# Editing a nanobody against an Erwinia Ig-like protein

The surface this nanobody covers is mostly loop, with nonpolar leucine, isoleucine and proline side chains set among polar groups and exposed backbone. It belongs to an Ig-like domain-containing protein from an unclassified Erwinia.

Target sequence: QVDDLEVAADGLSITGTGEPGASITVRDADGNVISLPGTVVGEDGNFTVSLNIPQTNGETLSVTQTDEAGNPSDPATVDAGDTTPPAQVDDLEVAADGLSITG

Starting nanobody: QVQLQESGGGLVQAGGSLRLSCAVSGSTISNFAVGWYRQAPGKQREFVASINTYGNTVYRDSVKGRFTISRDNAKNTVYLQMNSLKPEDTAVYYCNAQDVRRYYDGGEYEYWGQGTQVTVSS

A model of the two together, with the target as the first chain:
Amino acid sequence: QVDDLEVAADGLSITGTGEPGASITVRDADGNVISLPGTVVGEDGNFTVSLNIPQTNGETLSVTQTDEAGNPSDPATVDAGDTTPPAQVDDLEVAADGLSITG
Amino acid sequence: QVQLQESGGGLVQAGGSLRLSCAVSGSTISNFAVGWYRQAPGKQREFVASINTYGNTVYRDSVKGRFTISRDNAKNTVYLQMNSLKPEDTAVYYCNAQDVRRYYDGGEYEYWGQGTQVTVSS
């Protein structure tokens, strides 16, 4: 599973940690893939995954990592900020879109 | 109907450059995250680079610093500038477009081009 998830202030990226080389996928609450494809966890165990739709309204997001053999992890969740962010989060709206589901 | 057409492939010497284009018809590129993938003979298709509607990019580690993906919404086209080409970059390159606003389970939300051959000679 991925860990240490944090949604960026503008709602357009998520940082976290995972298994080096694993691919990162982010889904919105409706199950749509909203992450930009191609992000893998770095050799240091860190990743930054870009989102295709800003998440700024307190949405619960699901993050999975998939190993090189194609086995997905159990999802980990993180909440996006809202339109009145605390010190760590900023916000934009959710749109239903996403892609690149294999399996 | 959304269609993708790649162009710009060809034969080039190692160290050379090519620019691939992925032109979109039937919709506007501004609604799509676009990626480039490649497949060499006997190998699985692999990710090369992607760009979302906000201009964020991701690159496969082996091409980072050599390849640049960009989008031109006015020309409805995404480009892959490939510099410092190596023989191991030889492959058929495919563009892929994913509609970031209309994704539904079971619906059409992913489109592929037909591919363009890139051959890098030593």

All structures here are computed, and each change in binding is a model's judgment of the interface, not a measurement. Each mutant is built on, and compared with, the best design so far, called the reference.

Numbering runs sequentially along each chain, without an antibody scheme. Edits are always in the binder. Both chains begin with an S50 and an N52, so watch which is meant.

## N52->L and N56->S

In CDR2, binder N52 lies against target L36 and hydrogen-bonds to the backbone of target L51, while binder N56 touches target S50. For this mutant, predicted affinity falls sharply, and no reliable pose emerges. Leucine's side chain cannot hydrogen-bond, which may matter, though either edit could be responsible.

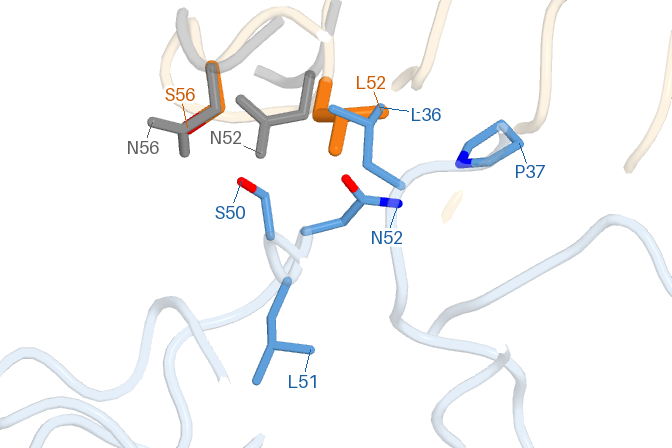
N52->L and N56->S on the earlier pose near target L36, S50 and L51, with old side chains gray, new ones orange and target residues blue. Here and below, any dashes link polar atoms that lie close in one sampled model; the text counts only contacts that most of the models share.

## S50->L

Binder S50, also in CDR2, touches target L36 and hydrogen-bonds to the backbone of target P37. With leucine here, expected affinity drops steeply and the model cannot place the binder confidently. Leucine may give up the hydrogen bond without fitting well enough to compensate.

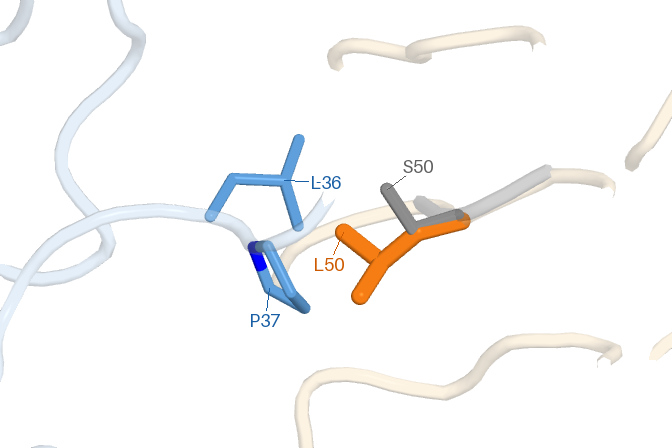
S50->L on the earlier pose, beside target L36 and P37.

## S50->L and R101->Y

The same leucine edit is paired with one at CDR3's R101, which has no stable target contact. Predicted affinity is greatly diminished, again without a dependable pose. S50->L alone does as much, so we learn only that the tyrosine does not rescue it.

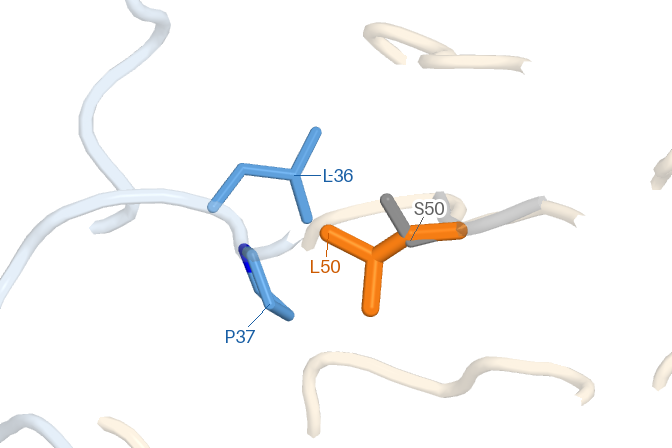
S50->L from this pair on the earlier pose, with target L36 and P37.

## S50->G and Y103->R

These edits remove the serine side chain beside target L36 and P37 and replace a CDR3 tyrosine resting on target N32. If they were made, binding would probably be severely compromised. The model settles on no pose. Glycine offers neither a hydroxyl nor bulk, but the arginine could also contribute.

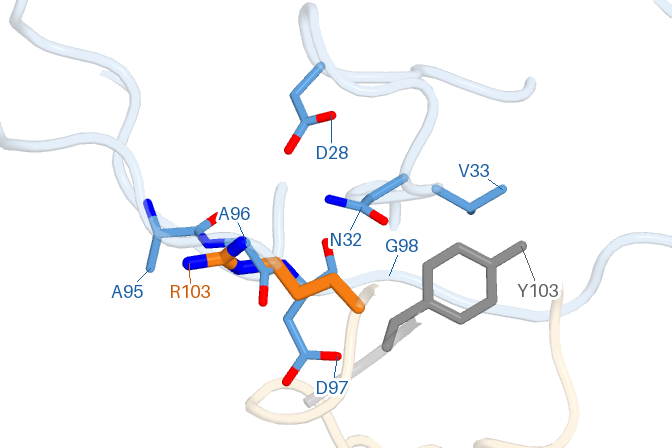
Y103->R on the earlier pose, near target D28, N32 and V33.

## I51->L and N52->R

Binder I51 only grazes target L36, while binder N52 contacts it and bonds to the target's L51 backbone. The model predicts badly impaired binding and gives no trustworthy pose. Arginine can donate hydrogen bonds but may be too long for this spot; the effect of I51->L is not separable.

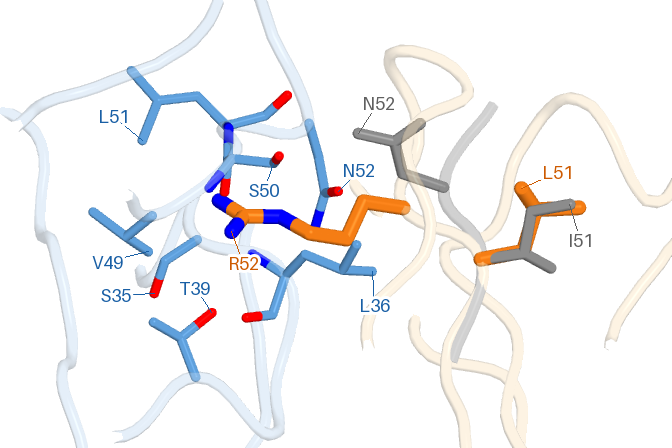
I51->L and N52->R on the earlier pose, near target L36, L51 and N52.

## T53->G and N56->H

In CDR2, T53 brushes target N52, and N56 touches target S50. For this mutant, predicted affinity rises, and it becomes the reference.

H56 keeps the contact with target S50, adds a hydrogen bond to it, and reaches target L12. G53 makes no steady contact, but binder N52 gains a hydrogen bond to target N52. Histidine's ring plausibly supplies both reach and polarity, while glycine may let the loop settle. Neither edit is tested alone.

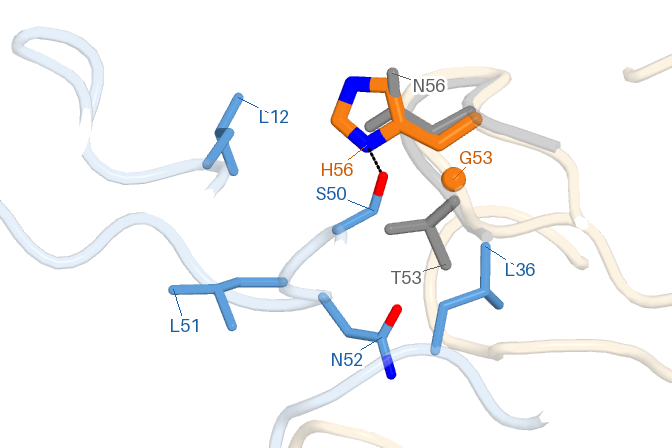
T53->G and N56->H, with target L12, S50 and N52.

## N52->Q

Binder N52 now touches target L36 and hydrogen-bonds to target N52 and the L51 backbone. With this edit alone, expected affinity plunges and the pose becomes uncertain. Glutamine carries the same amide one carbon farther out, so the site appears to demand exact reach as well as polarity.

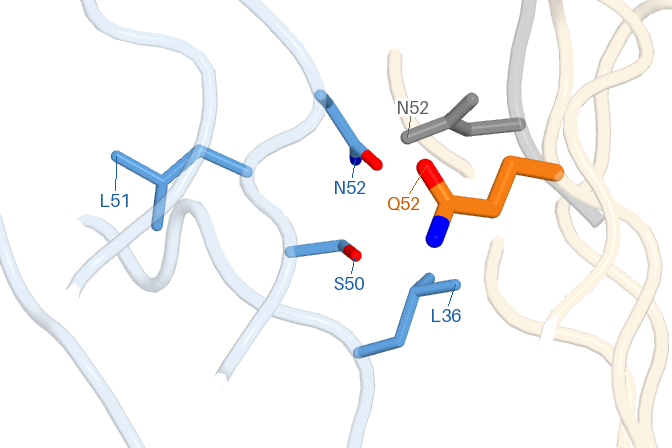
N52->Q beside target L36, L51 and N52.

## Y103->L

In the reference, Y103 lies against target N32 and I53. Predicted affinity is roughly retained with leucine, and the reference stands. L103 keeps the N32 contact but not the one with I53, suggesting that the aromatic ring adds little.

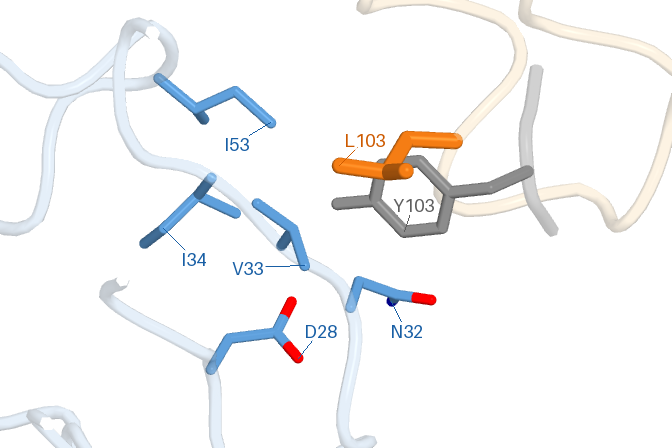
Y103->L near target N32 and I53.

## Y54->L and V58->M

In CDR2, Y54 rests on target L12 and P54, and V58 on target L36 and G38. With these edits, binding would probably be weakened.

L54 keeps L12 but loses P54. M58 additionally reaches target T39, and binder S50 now presses on target P37. However, the hydrogen bonds from binder N52 to the target's L51 backbone and from H56 to target S50 vanish, as does Y103's contact with target N32. The added packing seems a poor trade for these losses, whichever edit causes them.

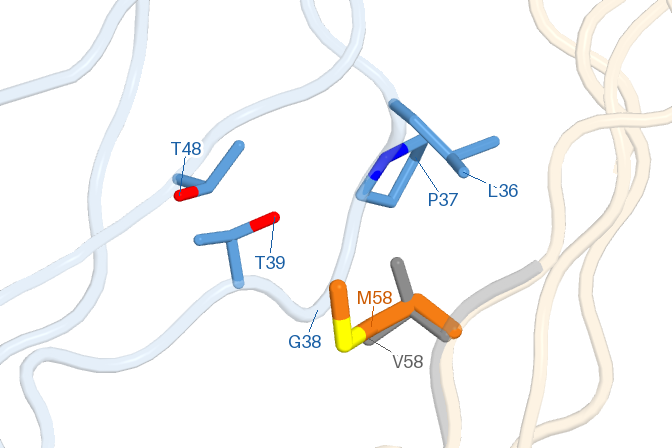
V58->M near target L36, G38 and T39.

## Y103->F

This edit removes the hydroxyl from the tyrosine touching target N32 and I53. The model predicts essentially unaltered binding, so the edit is not kept. F103 has no lasting target contact, while neighboring R102 picks up target I53. Again, position 103's own contacts look dispensable.

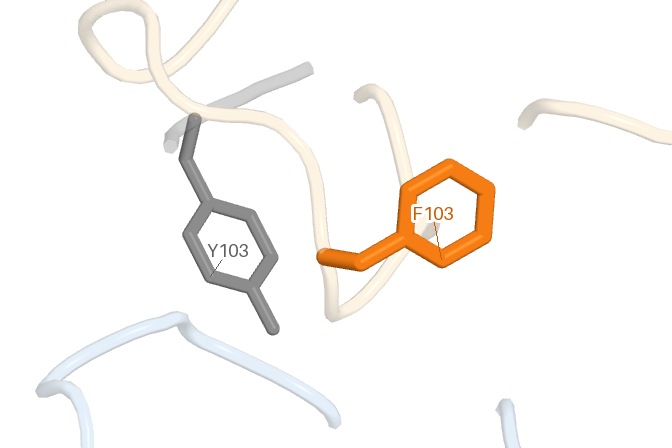
Y103->F with the old binder laid onto the new pose, where no target residue is close enough to draw.

## S50->F

Binder S50 still touches target L36 and bonds to the P37 backbone. For the phenylalanine mutant, predicted affinity rises, making it the new reference.

The pose shifts: F50 packs against target L36 and P37 without the hydrogen bond, and binder V100 leaves target I53. A flat ring stacks well on proline and may repay the lost bond where branched leucine does not. Leucine was tested before G53 and H56 arrived, though, so the comparison is imperfect.

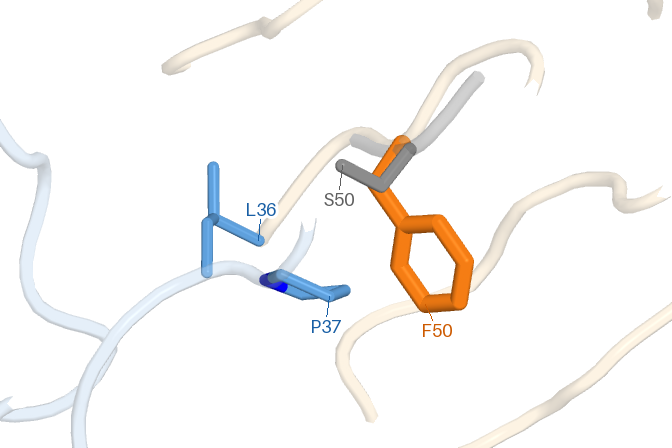
S50->F against target L36 and P37.

## N52->W and Y54->S

Binder N52 retains its bonds to target L51 and N52, and Y54 now covers target L12, N52 and P54. When both are replaced, expected affinity falls drastically, with no credible pose. Tryptophan probably crowds the asparagine's site, and serine cannot cover what tyrosine does; either might suffice.

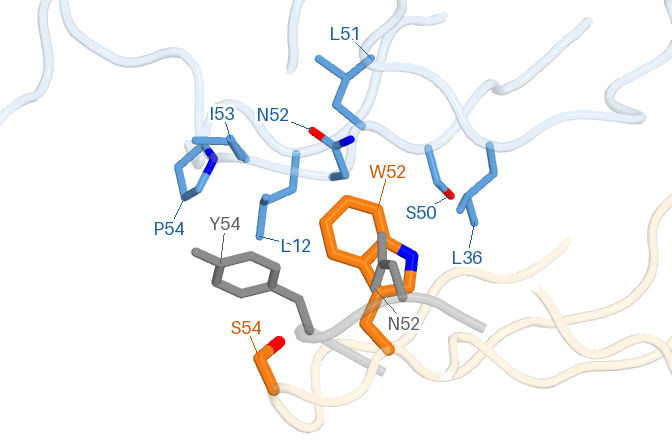
N52->W and Y54->S among target L12, L51, N52 and P54.

## N52->Q and V58->I

Glutamine again replaces the hydrogen-bonding asparagine, while isoleucine replaces the valine on target L36 and G38. Predicted affinity is much reduced, and the binder's placement is unresolved. This echoes N52->Q alone and says little about isoleucine.

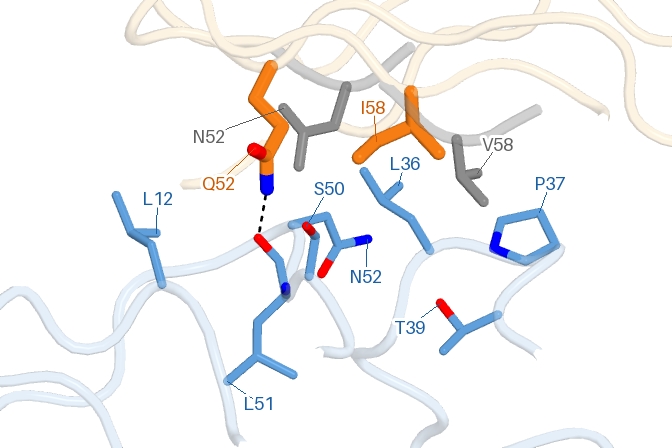
N52->Q and V58->I near target L36, L51 and N52.

## A33->S and N52->V

A33 in CDR1 lightly touches target L36 and N52, both also contacted by binder N52. Were these edits made, binding would probably suffer heavily. No convincing pose appears. Valine's inability to reproduce the amide's hydrogen bonds is a likely cause, although A33->S is untested alone.

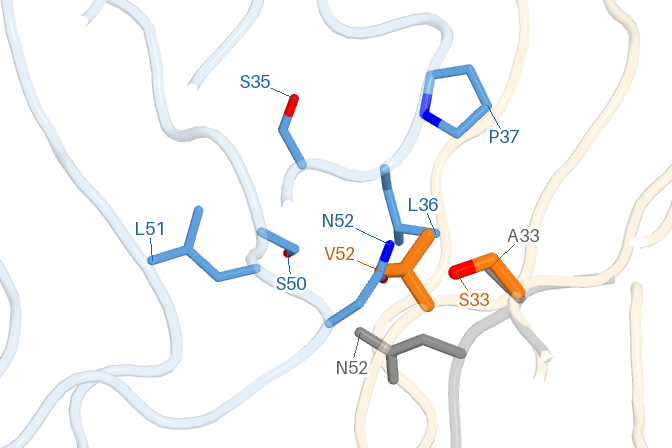
A33->S and N52->V on the earlier pose, near target L36, L51 and N52.

## Y103->L and E110->D

In CDR3, Y103 now only skims target N32, and E110 has no regular target contact. The model predicts improved binding, and this mutant becomes the reference.

L103 just grazes target G31 and N32, and D110 makes no steady contact. The gains lie elsewhere: binder V100 regains target I53, and R101 packs against target N32 and I53. CDR3 may be settling differently, but the edited residues' contacts do not explain why. Y103->L was neutral in an earlier reference, so neither edit can take sole credit.

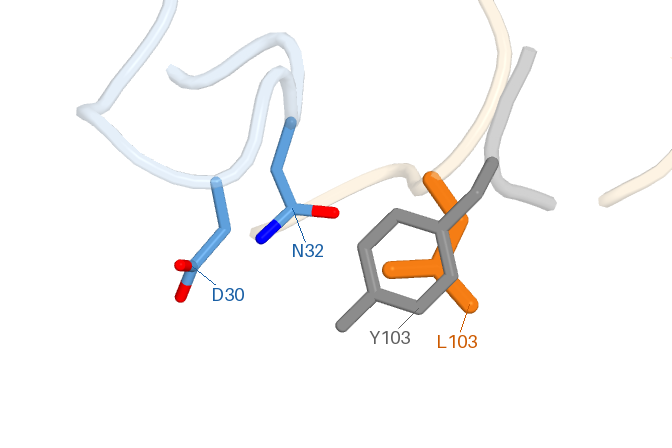
Y103->L near target D30 and N32.

## Y54->G and R102->K

Y54 now spans target L12, N52, P54 and P86 through Q88. R102 rests on target V33, with a hydrogen bond between their backbones. For this mutant, predicted affinity falls a long way, leaving no reliable pose. Lysine could keep a backbone bond, so losing the broad tyrosine contact is the likelier, though unproven, cause.

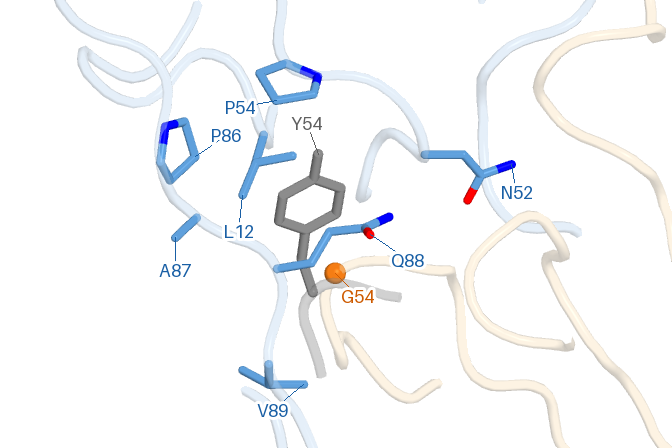
Y54->G on the earlier pose, surrounded by target L12, N52, P54 and P86 through Q88.

## F50->S

This edit returns the phenylalanine on target L36 and P37 to serine. Expected affinity falls, and the reference is kept.

The serine touches L36 and recovers its bond to the P37 backbone, but the pose shifts. Binder R101 loses target N32 and I53, and R102 loses its backbone bond to target V33. The ring thus seems to support an orientation that also suits CDR3.

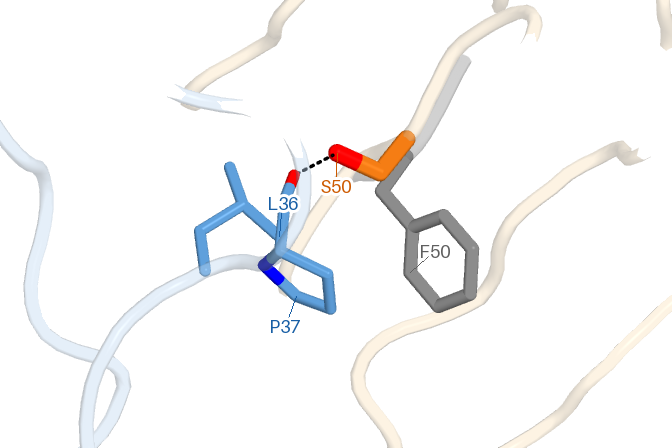
F50->S beside target L36 and P37.

## What this target wants from a binder

The best design carries S50->F, T53->G, N56->H, Y103->L and E110->D. It is predicted to bind far better than the start, with a confidently modelled interface.

Final nanobody: QVQLQESGGGLVQAGGSLRLSCAVSGSTISNFAVGWYRQAPGKQREFVAFINGYGHTVYRDSVKGRFTISRDNAKNTVYLQMNSLKPEDTAVYYCNAQDVRRLYDGGEYDYWGQGTQVTVSS

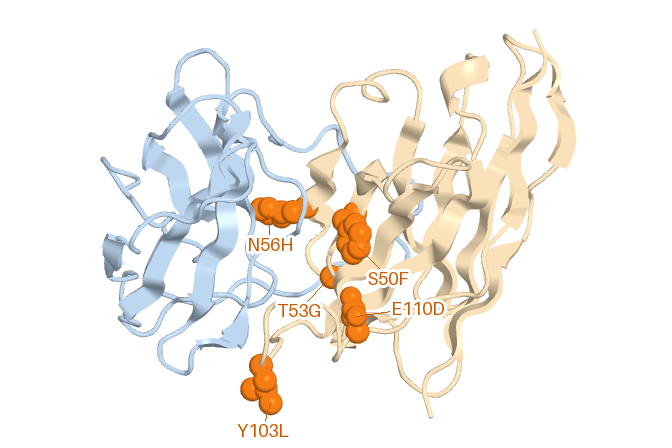
The final complex, with the target pale blue, the binder pale orange and side chains that differ from the start as orange spheres.

The predictions favor an interface centered on CDR2. Binder position 52 wants asparagine, hydrogen-bonded to target N52 and the L51 backbone. Position 50 does best with phenylalanine, which joins binder F47 and V58 over target L36 to G38. Tyrosine at 54 covers the patch around target L12 and P54. Glycine at 53 and histidine at 56 are favored as a pair: in the final model, G53 bonds backbone to backbone with target V89, and H56 engages target L12 and S50.

CDR3 supports this core through V100 to R102, against target N32 to I34, N52 and I53. Position 103 tolerates tyrosine, phenylalanine or leucine, with leucine favored alongside D110. Other modelled contacts are untested by edits, including binder D105's salt bridge to target R27 and framework hydrogen bonds from N73 and A74 to target V89 through D91.

Above all, the predictions argue against replacing binder N52, even with glutamine. They also disfavor leucine at 50 and shrinking Y54, although the evidence at 54 comes only from paired edits.